The surface this nanobody (VHH) covers on the target, D,D-heptose 1,7-bisphosphate phosphatase from Bacteroidota, is a cysteine-containing loop rich in positive charge, together with the face of the helix that follows it. A lysine and a valine from a second helix complete the edge. The site therefore offers greasy patches, basic side chains and one acidic residue. Both the structures and the binding effects described here are calculated, not measured in a laboratory.

Target sequence: MNKAIFLDRDGVINSDKGHYYIYKVEDFKINEGIVESLQKFQENNFLLIIISNQGGVSKGIYSIKDVEKVHEYLKSNLKKYNIELTEIYYCPHHSSNEKCLCRKPNTLMLEKAIARFNINVSESFLIGDGERDIEAGKKVGLHTIKIDANENISKYCKLIIND

Starting binder sequence: QVQLVESGGGLVQAGDSLRLSCAASGRSFPLILMGWFRQAPGKERERVASISLMGLYIDYADSVKGRFTISRDNAKRTLYLQMNTLKPEDTAVYYCAAEDVFDRLYWGQGTQVTVSS

This is the structural model for those sequences.
Amino acid sequence: MNKAIFLDRDGVINSDKGHYYIYKVEDFKINEGIVESLQKFQENNFLLIIISNQGGVSKGIYSIKDVEKVHEYLKSNLKKYNIELTEIYYCPHHSSNEKCLCRKPNTLMLEKAIARFNINVSESFLIGDGERDIEAGKKVGLHTIKIDANENISKYCKLIIND
Amino acid sequence: QVQLVESGGGLVQAGDSLRLSCAASGRSFPLILMGWFRQAPGKERERVASISLMGLYIDYADSVKGRFTISRDNAKRTLYLQMNTLKPEDTAVYYCAAEDVFDRLYWGQGTQVTVSS
Repeated sequence: MNKAIFLDRDGVINSDKGHYYIYKVEDFKINEGIVESLQKFQENNFLLIIISNQGGVSKGIYSIKDVEKVHEYLKSNLKKYNIELTEIYYCPHHSSNEKCLCRKPNTLMLEKAIARFNINVSESFLIGDGERDIEAGKKVGLHTIKIDANENISKYCKLIIND
Repeated sequence: QVQLVESGGGLVQAGDSLRLSCAASGRSFPLILMGWFRQAPGKERERVASISLMGLYIDYADSVKGRFTISRDNAKRTLYLQMNTLKPEDTAVYYCAAEDVFDRLYWGQGTQVTVSS
């Protein structure tokens, strides 16, 4: 079985300062400490998986193509530091417009990743800045770390790696 | 390729119970979502119930809430539908459906449930 770090995108991987919706590459700023932390997690054999709600798609604010451009930018940027994301899951739905199983705090994206990558939840962590992240992670049995939006997560690395 | 085979249908009286089973055979990626659908003559196919792989998400159509119970046994790759307090309105062909972790959709051939008053 594999161990993994699950991360929310907005407010964790990238800054959400000044923007409620982040769908343009020029607005996508990787938070301080992310590159350092992801390198350490990868070096310690954690799979790196992003789990994101992108409800702006359903609300017509941006498109799936916009989301994918941002994700390609993120992958390219991280590759410069020899960081490889295992997968990026996102939910394009919004509960105000539709019922779905993927939008956090629902667990479908996490269940897919756990099953697909044979993840041992008891050795795995979810880092998120919202209550929906933490609720979803707890439901599937992950260790959860709730941070303030845009908090530098490097201080949690020793706890995760040495646990 | 996965095959879904339903069983347990039949003719019953109003108020009776039935238990439907759906066995998944063949090679597949994990079946992340499984569910039961039904189609009465002259009507569109409707969702009856669905259940996620870990059982953490279960949903029912309003018309069956409190009477039907969906469950799955992942070791046997089998989906169940316990149908209690059956009504003539429940008469339909019941289909098993599944999605794998890549969102590929599979259907069974269906099993007939007939509820007479």

On the target, the loop runs from E98 to N106 and the helix from T107 to R116; K139 and V140 form the edge. In the starting model, binder CDR1 lies over L101, L108 and A115. CDR2 reaches E111, V140 and the loop, and CDR3 meets K112 and R116. Binder residues are numbered sequentially along the chain shown, not by an antibody scheme.

## L53I

The L53I swap, in CDR2, is computed to be favorable, and it becomes the running best. L53 only grazes the target's E111 and A115, and I53 does the same. Leucine and isoleucine are equally greasy and differ only in where they branch, so the listed contacts do not explain the gain.

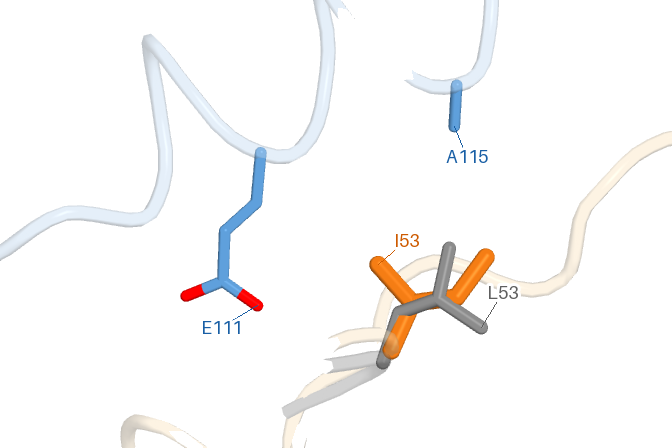
Close-up of L53I, with the old side chain in gray, the new one in orange and the target's E111 and A115 in blue. Each close-up shows one of several predicted models, with close polar atoms joined by dashes; only those that persist from model to model count as bonds in the text.

## D103H

In CDR3, D103H makes predicted affinity much lower, so D103 stays. D103 forms a salt bridge with the target's K112; H103 keeps a hydrogen bond and some packing there. Elsewhere, binder D59 gains a salt bridge with K99, while I32 loses L108 and L56 loses T107. A likely reason for the drop is that histidine cannot supply the negative charge that pairs with lysine.

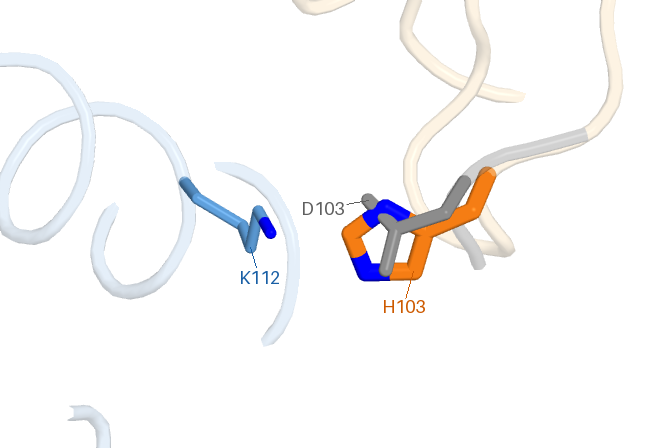
Close-up of D103H beside the target's K112.

## P30V/L56V

This mutant joins a CDR1 swap, P30V, to a CDR2 swap, L56V, and computed binding goes down, though not drastically. It is not kept. V30 makes only slight contact with the target's A115, where P30 packs firmly. L56 rests on T107, E111 and V140; V56 keeps T107 and picks up K139 but loses the other two. Valine is shorter than leucine, which may cost reach at position 56, but the pair cannot be separated.

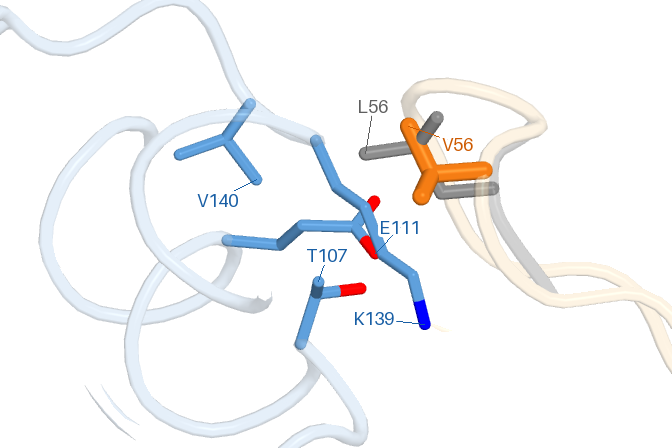
Close-up of L56V, with the target's T107, E111, K139 and V140.

## M54L

M54L, in CDR2, is computed to be strongly unfavorable, and the running best keeps M54. The backbone hydrogen bond from position 54 to the target's E111 survives, as does packing on E111. What disappears is contact with V140, and the binder shifts enough that I32 also leaves L108. Leucine is shorter than methionine, so it probably cannot span both E111 and V140.

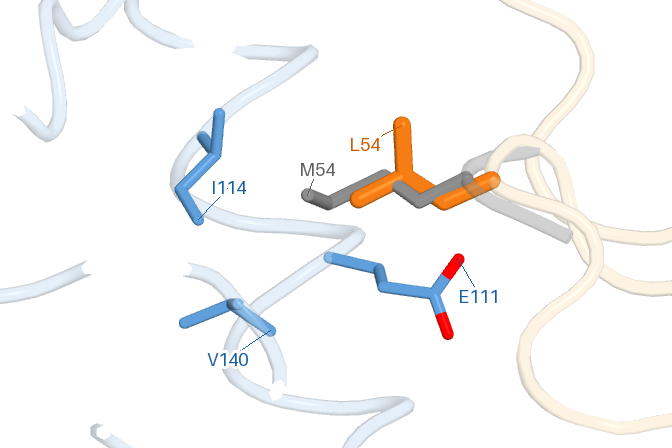
Close-up of M54L, with the target's E111, I114 and V140.

## L33N/I53Y

With L33N in CDR1 and I53Y in CDR2, predicted affinity is far lower, and neither swap is carried forward. L33 packs on the target's L101, whereas N33 has only a faint contact with L108. Y53 looks busier than I53, with a backbone hydrogen bond to E111 and packing on A115, and binder Y57 gains contacts with N106 and T107. Those additions do not rescue the mutant. Polar asparagine is a poor match for greasy L101, a plausible part of the loss, though the two swaps are not tested apart.

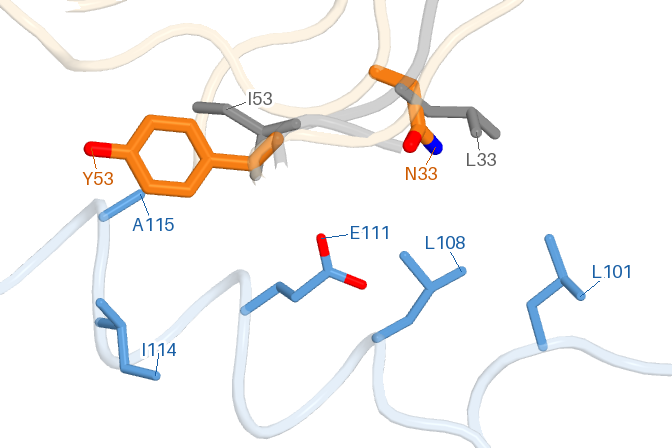
Close-up of L33N and I53Y, with the target's L101, L108, E111, I114 and A115.

## I32L

Computed binding goes up with I32L, in CDR1, and L32 enters the running best. I32 packs on the target's L108 and K112; L32 covers both and adds E111. The binder also settles slightly differently, bringing neighboring L33 onto L108. The two side chains are the same size, so the benefit may come from leucine's different shape giving this fuller contact.

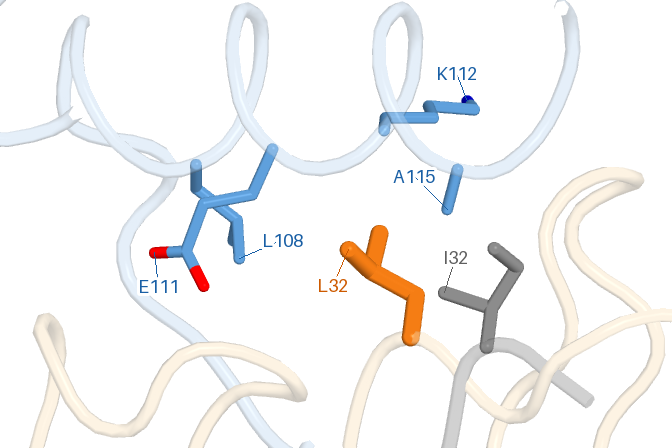
Close-up of I32L, with the target's L108, E111, K112 and A115.

## L33M/A98Y

The pair L33M, in CDR1, and A98Y, at the start of CDR3, is computed to be strongly unfavorable; the running best is unchanged. Before the swaps, L33 packs on the target's L101, C102 and L108, while A98 just meets L101. Neither new side chain can be placed reliably in the model, so there is no trustworthy contact to blame. Tyrosine is far bulkier than alanine and may crowd this spot, but the pair leaves the cause open.

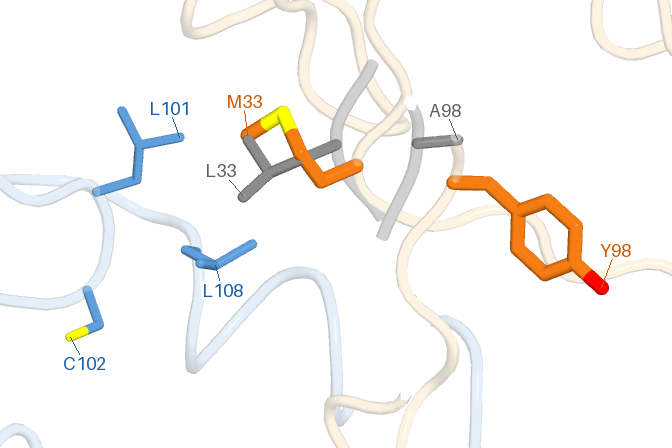
Close-up of L33M and A98Y, with the target's L101, C102 and L108.

## Y57F/A98W

Y57F, in CDR2, comes with A98W, in CDR3, and predicted affinity is much lower. Both positions revert. The side chain of Y57 hydrogen-bonds to the target's R103 backbone and packs on C102 and P105; F57 packs on L101 instead. W98 finds no lasting partner on the target, and L33 loses L108 as the binder shifts. Phenylalanine lacks tyrosine's hydroxyl, which accounts for the missing hydrogen bond, but not necessarily for the whole drop.

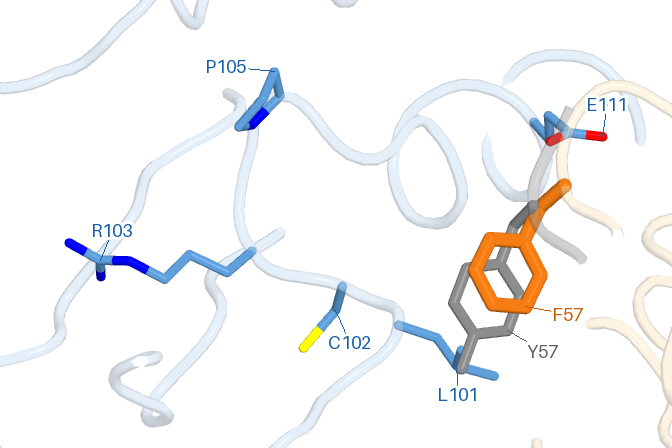
Close-up of Y57F, with the target's L101, C102, R103, P105 and E111.

## L33Y

Alone in CDR1, L33Y sends computed binding sharply down, and L33 remains. The leucine sits against the target's L101, C102 and L108. The model gives no dependable position for Y33, so its contacts cannot be read. Tyrosine is larger than leucine and carries a polar hydroxyl, so it may simply not fit this greasy spot.

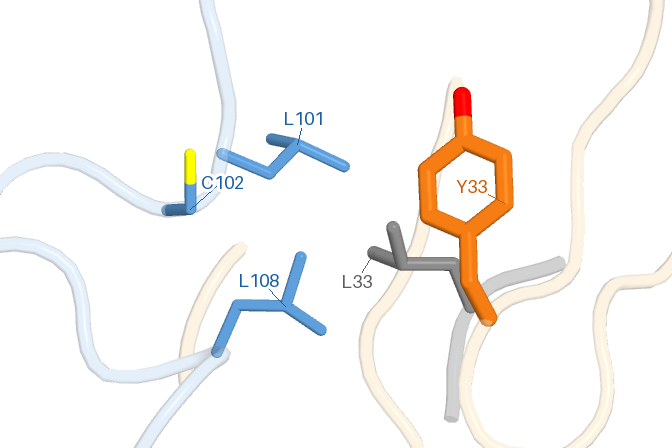
Close-up of L33Y, with the target's L101, C102 and L108.

## L32P

L32P, in CDR1, is computed to be strongly unfavorable, and L32 stays. Where L32 packs on the target's L108, E111 and K112, P32 keeps only K112. New packing appears elsewhere, from F37 on C100, E99 on L101 and W107 on K99, without making up the difference. Proline's smaller, ring-closed side chain probably cannot cover what leucine covers.

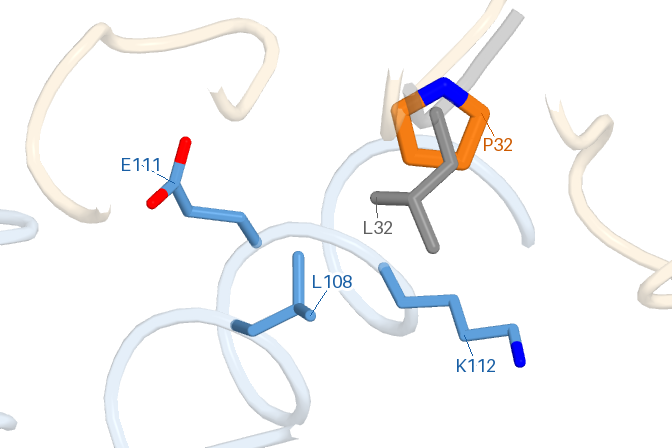
Close-up of L32P, with the target's L108, E111 and K112.

## L32D/G35I

Two CDR1 swaps, L32D and G35I, leave predicted affinity far lower, and the running best stands. D32 gains a salt bridge with the target's K112 but gives up L108 and E111. I35 has no stable contact, where G35 lightly touches L101. The binder moves: I53 gains a backbone hydrogen bond to E111 and D59 a salt bridge with K99, while L33 loses L108. An acidic side chain suits K112 but not E111, which is also negative; that may contribute, though G35I could matter as well.

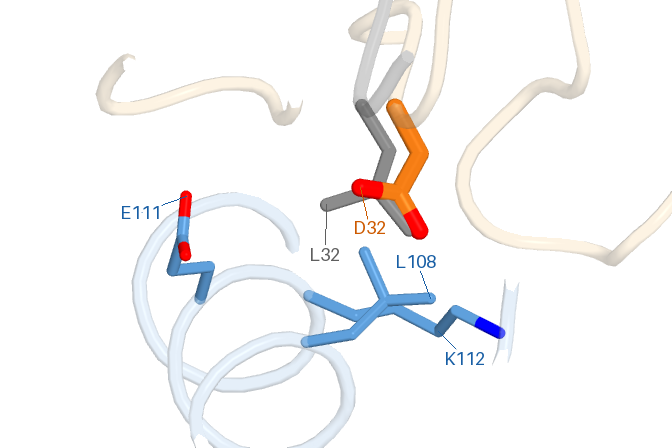
Close-up of L32D, with the target's L108, E111 and K112.

## S52F

For S52F, in CDR2, computed binding goes down by a large margin, so S52 is retained. S52 hydrogen-bonds to the target's E111. F52 has no reliably modelled position. Phenylalanine's side chain cannot form that hydrogen bond and is much larger than serine's, so both lost polarity and added bulk are plausible causes.

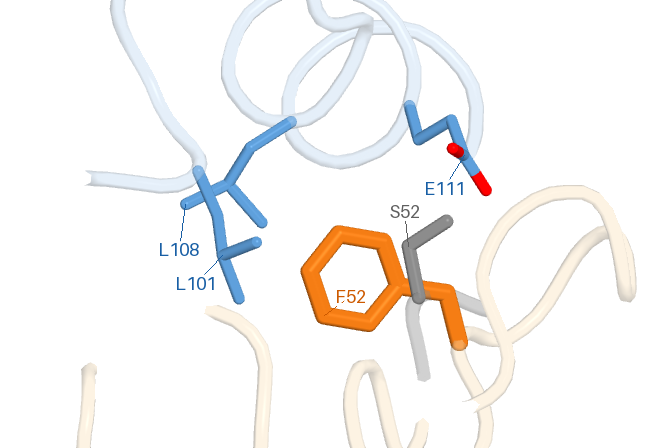
Close-up of S52F, with the target's L101, L108 and E111.

## P30N/Y57R

The mutant with P30N in CDR1 and Y57R in CDR2 is computed to be strongly unfavorable, and both original residues stay. P30 packs on the target's A115; Y57 packs on C102 and P105 and hydrogen-bonds to the R103 backbone. Neither replacement is placed with confidence. Arginine adds positive charge near the target's own R103 and K104, a likely source of repulsion, but the share owed to P30N is unknown.

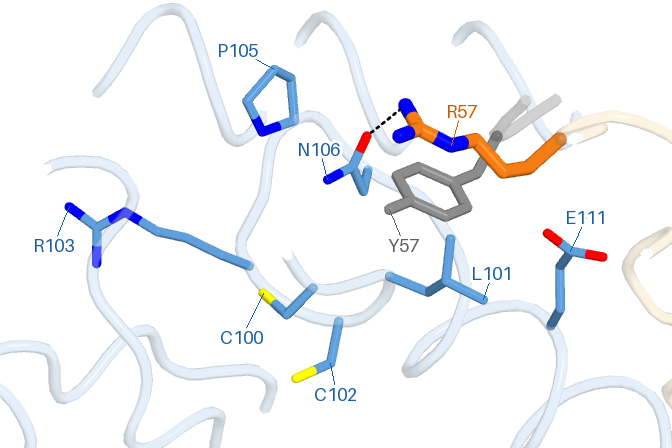
Close-up of Y57R, with the target's C100, L101, C102, R103, P105, N106 and E111.

## S28T/L32Y

S28T and L32Y, both in CDR1, together raise predicted affinity, and this mutant becomes the running best. Neither S28 nor T28 has a steady target contact. L32 packs on the target's L108, E111 and K112; Y32 keeps K112 and adds a hydrogen bond to R103. Binder E99 and D103 now form salt bridges with R103, and V101 reaches A115, while L33 loses L108. Tyrosine can pack and hydrogen-bond at once, which may offset the lost greasy contact, though S28T is never tested alone.

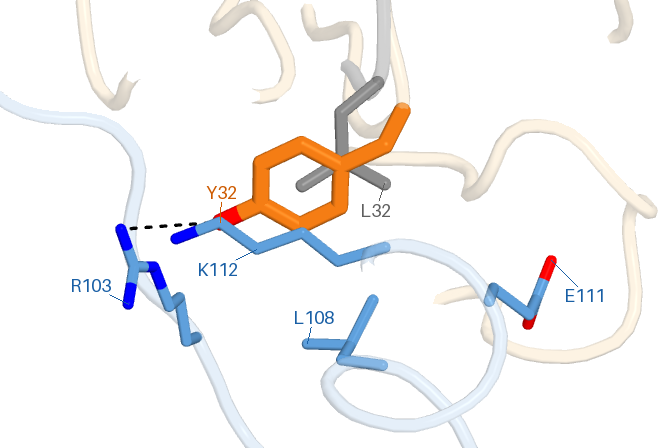
Close-up of L32Y, with the target's R103, L108, E111 and K112.

## Y32V/L33M

Y32V and L33M, neighbors in CDR1, make computed binding fall steeply, and neither is adopted. V32 still packs on the target's K112 but has no hydrogen bond to R103, and the salt bridge from binder E99 to R103 goes too. M33 holds the same L101 contact as L33. Valine has no polar group to replace tyrosine's hydroxyl, which probably hurts, but a cost from M33 cannot be excluded.

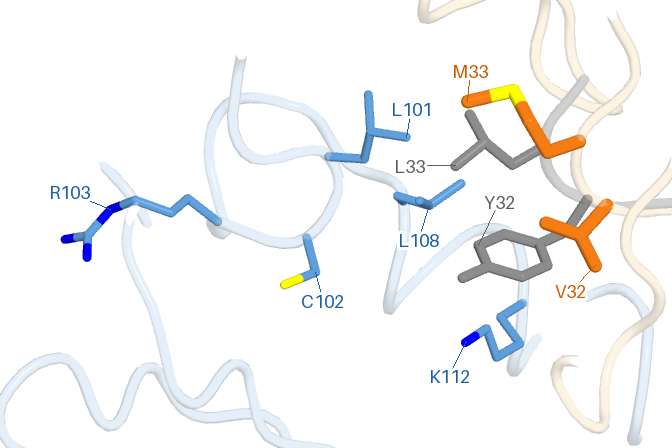
Close-up of Y32V and L33M, with the target's L101, C102, R103, L108 and K112.

## M54N

M54N, in CDR2, is computed to be strongly unfavorable, and M54 holds its place. N54 keeps the backbone hydrogen bond to the target's E111 and adds one from its side chain, yet it loses V140. The salt bridges from binder E99 and D103 to R103 also vanish, as does W107 packing on K99. Asparagine is shorter and more polar than methionine, a poor substitute against greasy V140.

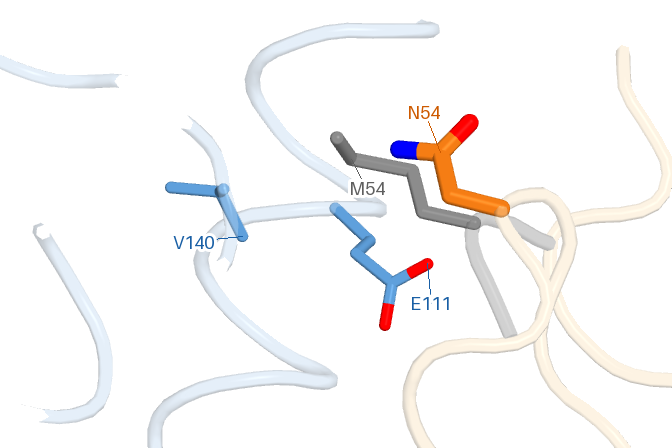
Close-up of M54N, with the target's E111 and V140.

## V101A

Predicted affinity is much lower with V101A, in CDR3, and V101 is kept. V101 packs on the target's A115 and R116; A101 reaches only R116. The binder shifts, Y32 and Y57 pick up L108 and L101, and L33 and F37 both lose L101. Alanine is smaller than valine, so it likely leaves part of this contact unfilled.

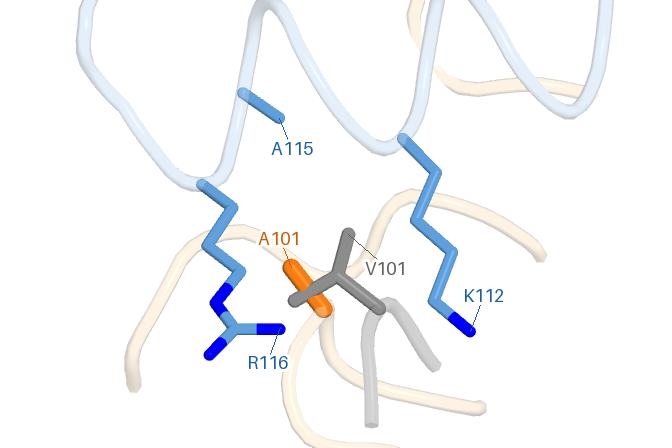
Close-up of V101A, with the target's K112, A115 and R116.

## The best design

The overall best is the S28T/L32Y mutant. It differs from the start by S28T, I32Y and L53I, and its predicted affinity is far higher.

Final binder sequence: QVQLVESGGGLVQAGDSLRLSCAASGRTFPLYLMGWFRQAPGKERERVASISIMGLYIDYADSVKGRFTISRDNAKRTLYLQMNTLKPEDTAVYYCAAEDVFDRLYWGQGTQVTVSS

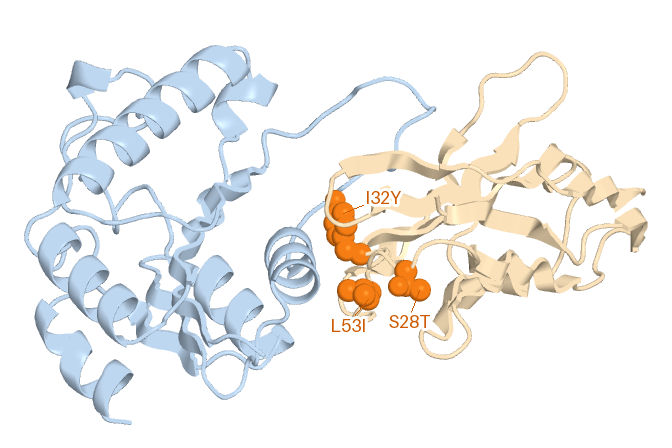
The whole final complex, with the target in pale blue, the binder in pale orange and the side chains that differ from the start as orange spheres.

## What this target wants from a binder

The predictions favor a binder that combines greasy contact with well-placed acidic groups. In CDR1, position 32 does best with a side chain that covers K112 and either spreads over L108 and E111, as leucine does, or hydrogen-bonds to R103, as tyrosine does. Proline fails there in the model, and aspartate and valine fail in pairs. Position 33 favors leucine against L101: tyrosine fails alone, and asparagine and methionine only in company.

In CDR2, position 54 wants methionine's length to reach both E111 and V140, since extra hydrogen bonding does not compensate. S52 is best left small and polar beside E111. Tyrosine looks right at position 57, and leucine at 56, but their replacements are tested only in pairs. Isoleucine is favored at 53 for reasons the contacts do not show.

In CDR3, D103 should stay acidic to meet K112 and, in the final model, R103. V101 should keep its bulk against A115 and R116. Large aromatics at position 98 appear only in poorly predicted pairs, so they are a risk rather than a proven fault. The same caution applies to replacing P30 or G35. Above all, new contacts are no guarantee: several mutants gain them and are still predicted to bind much more weakly.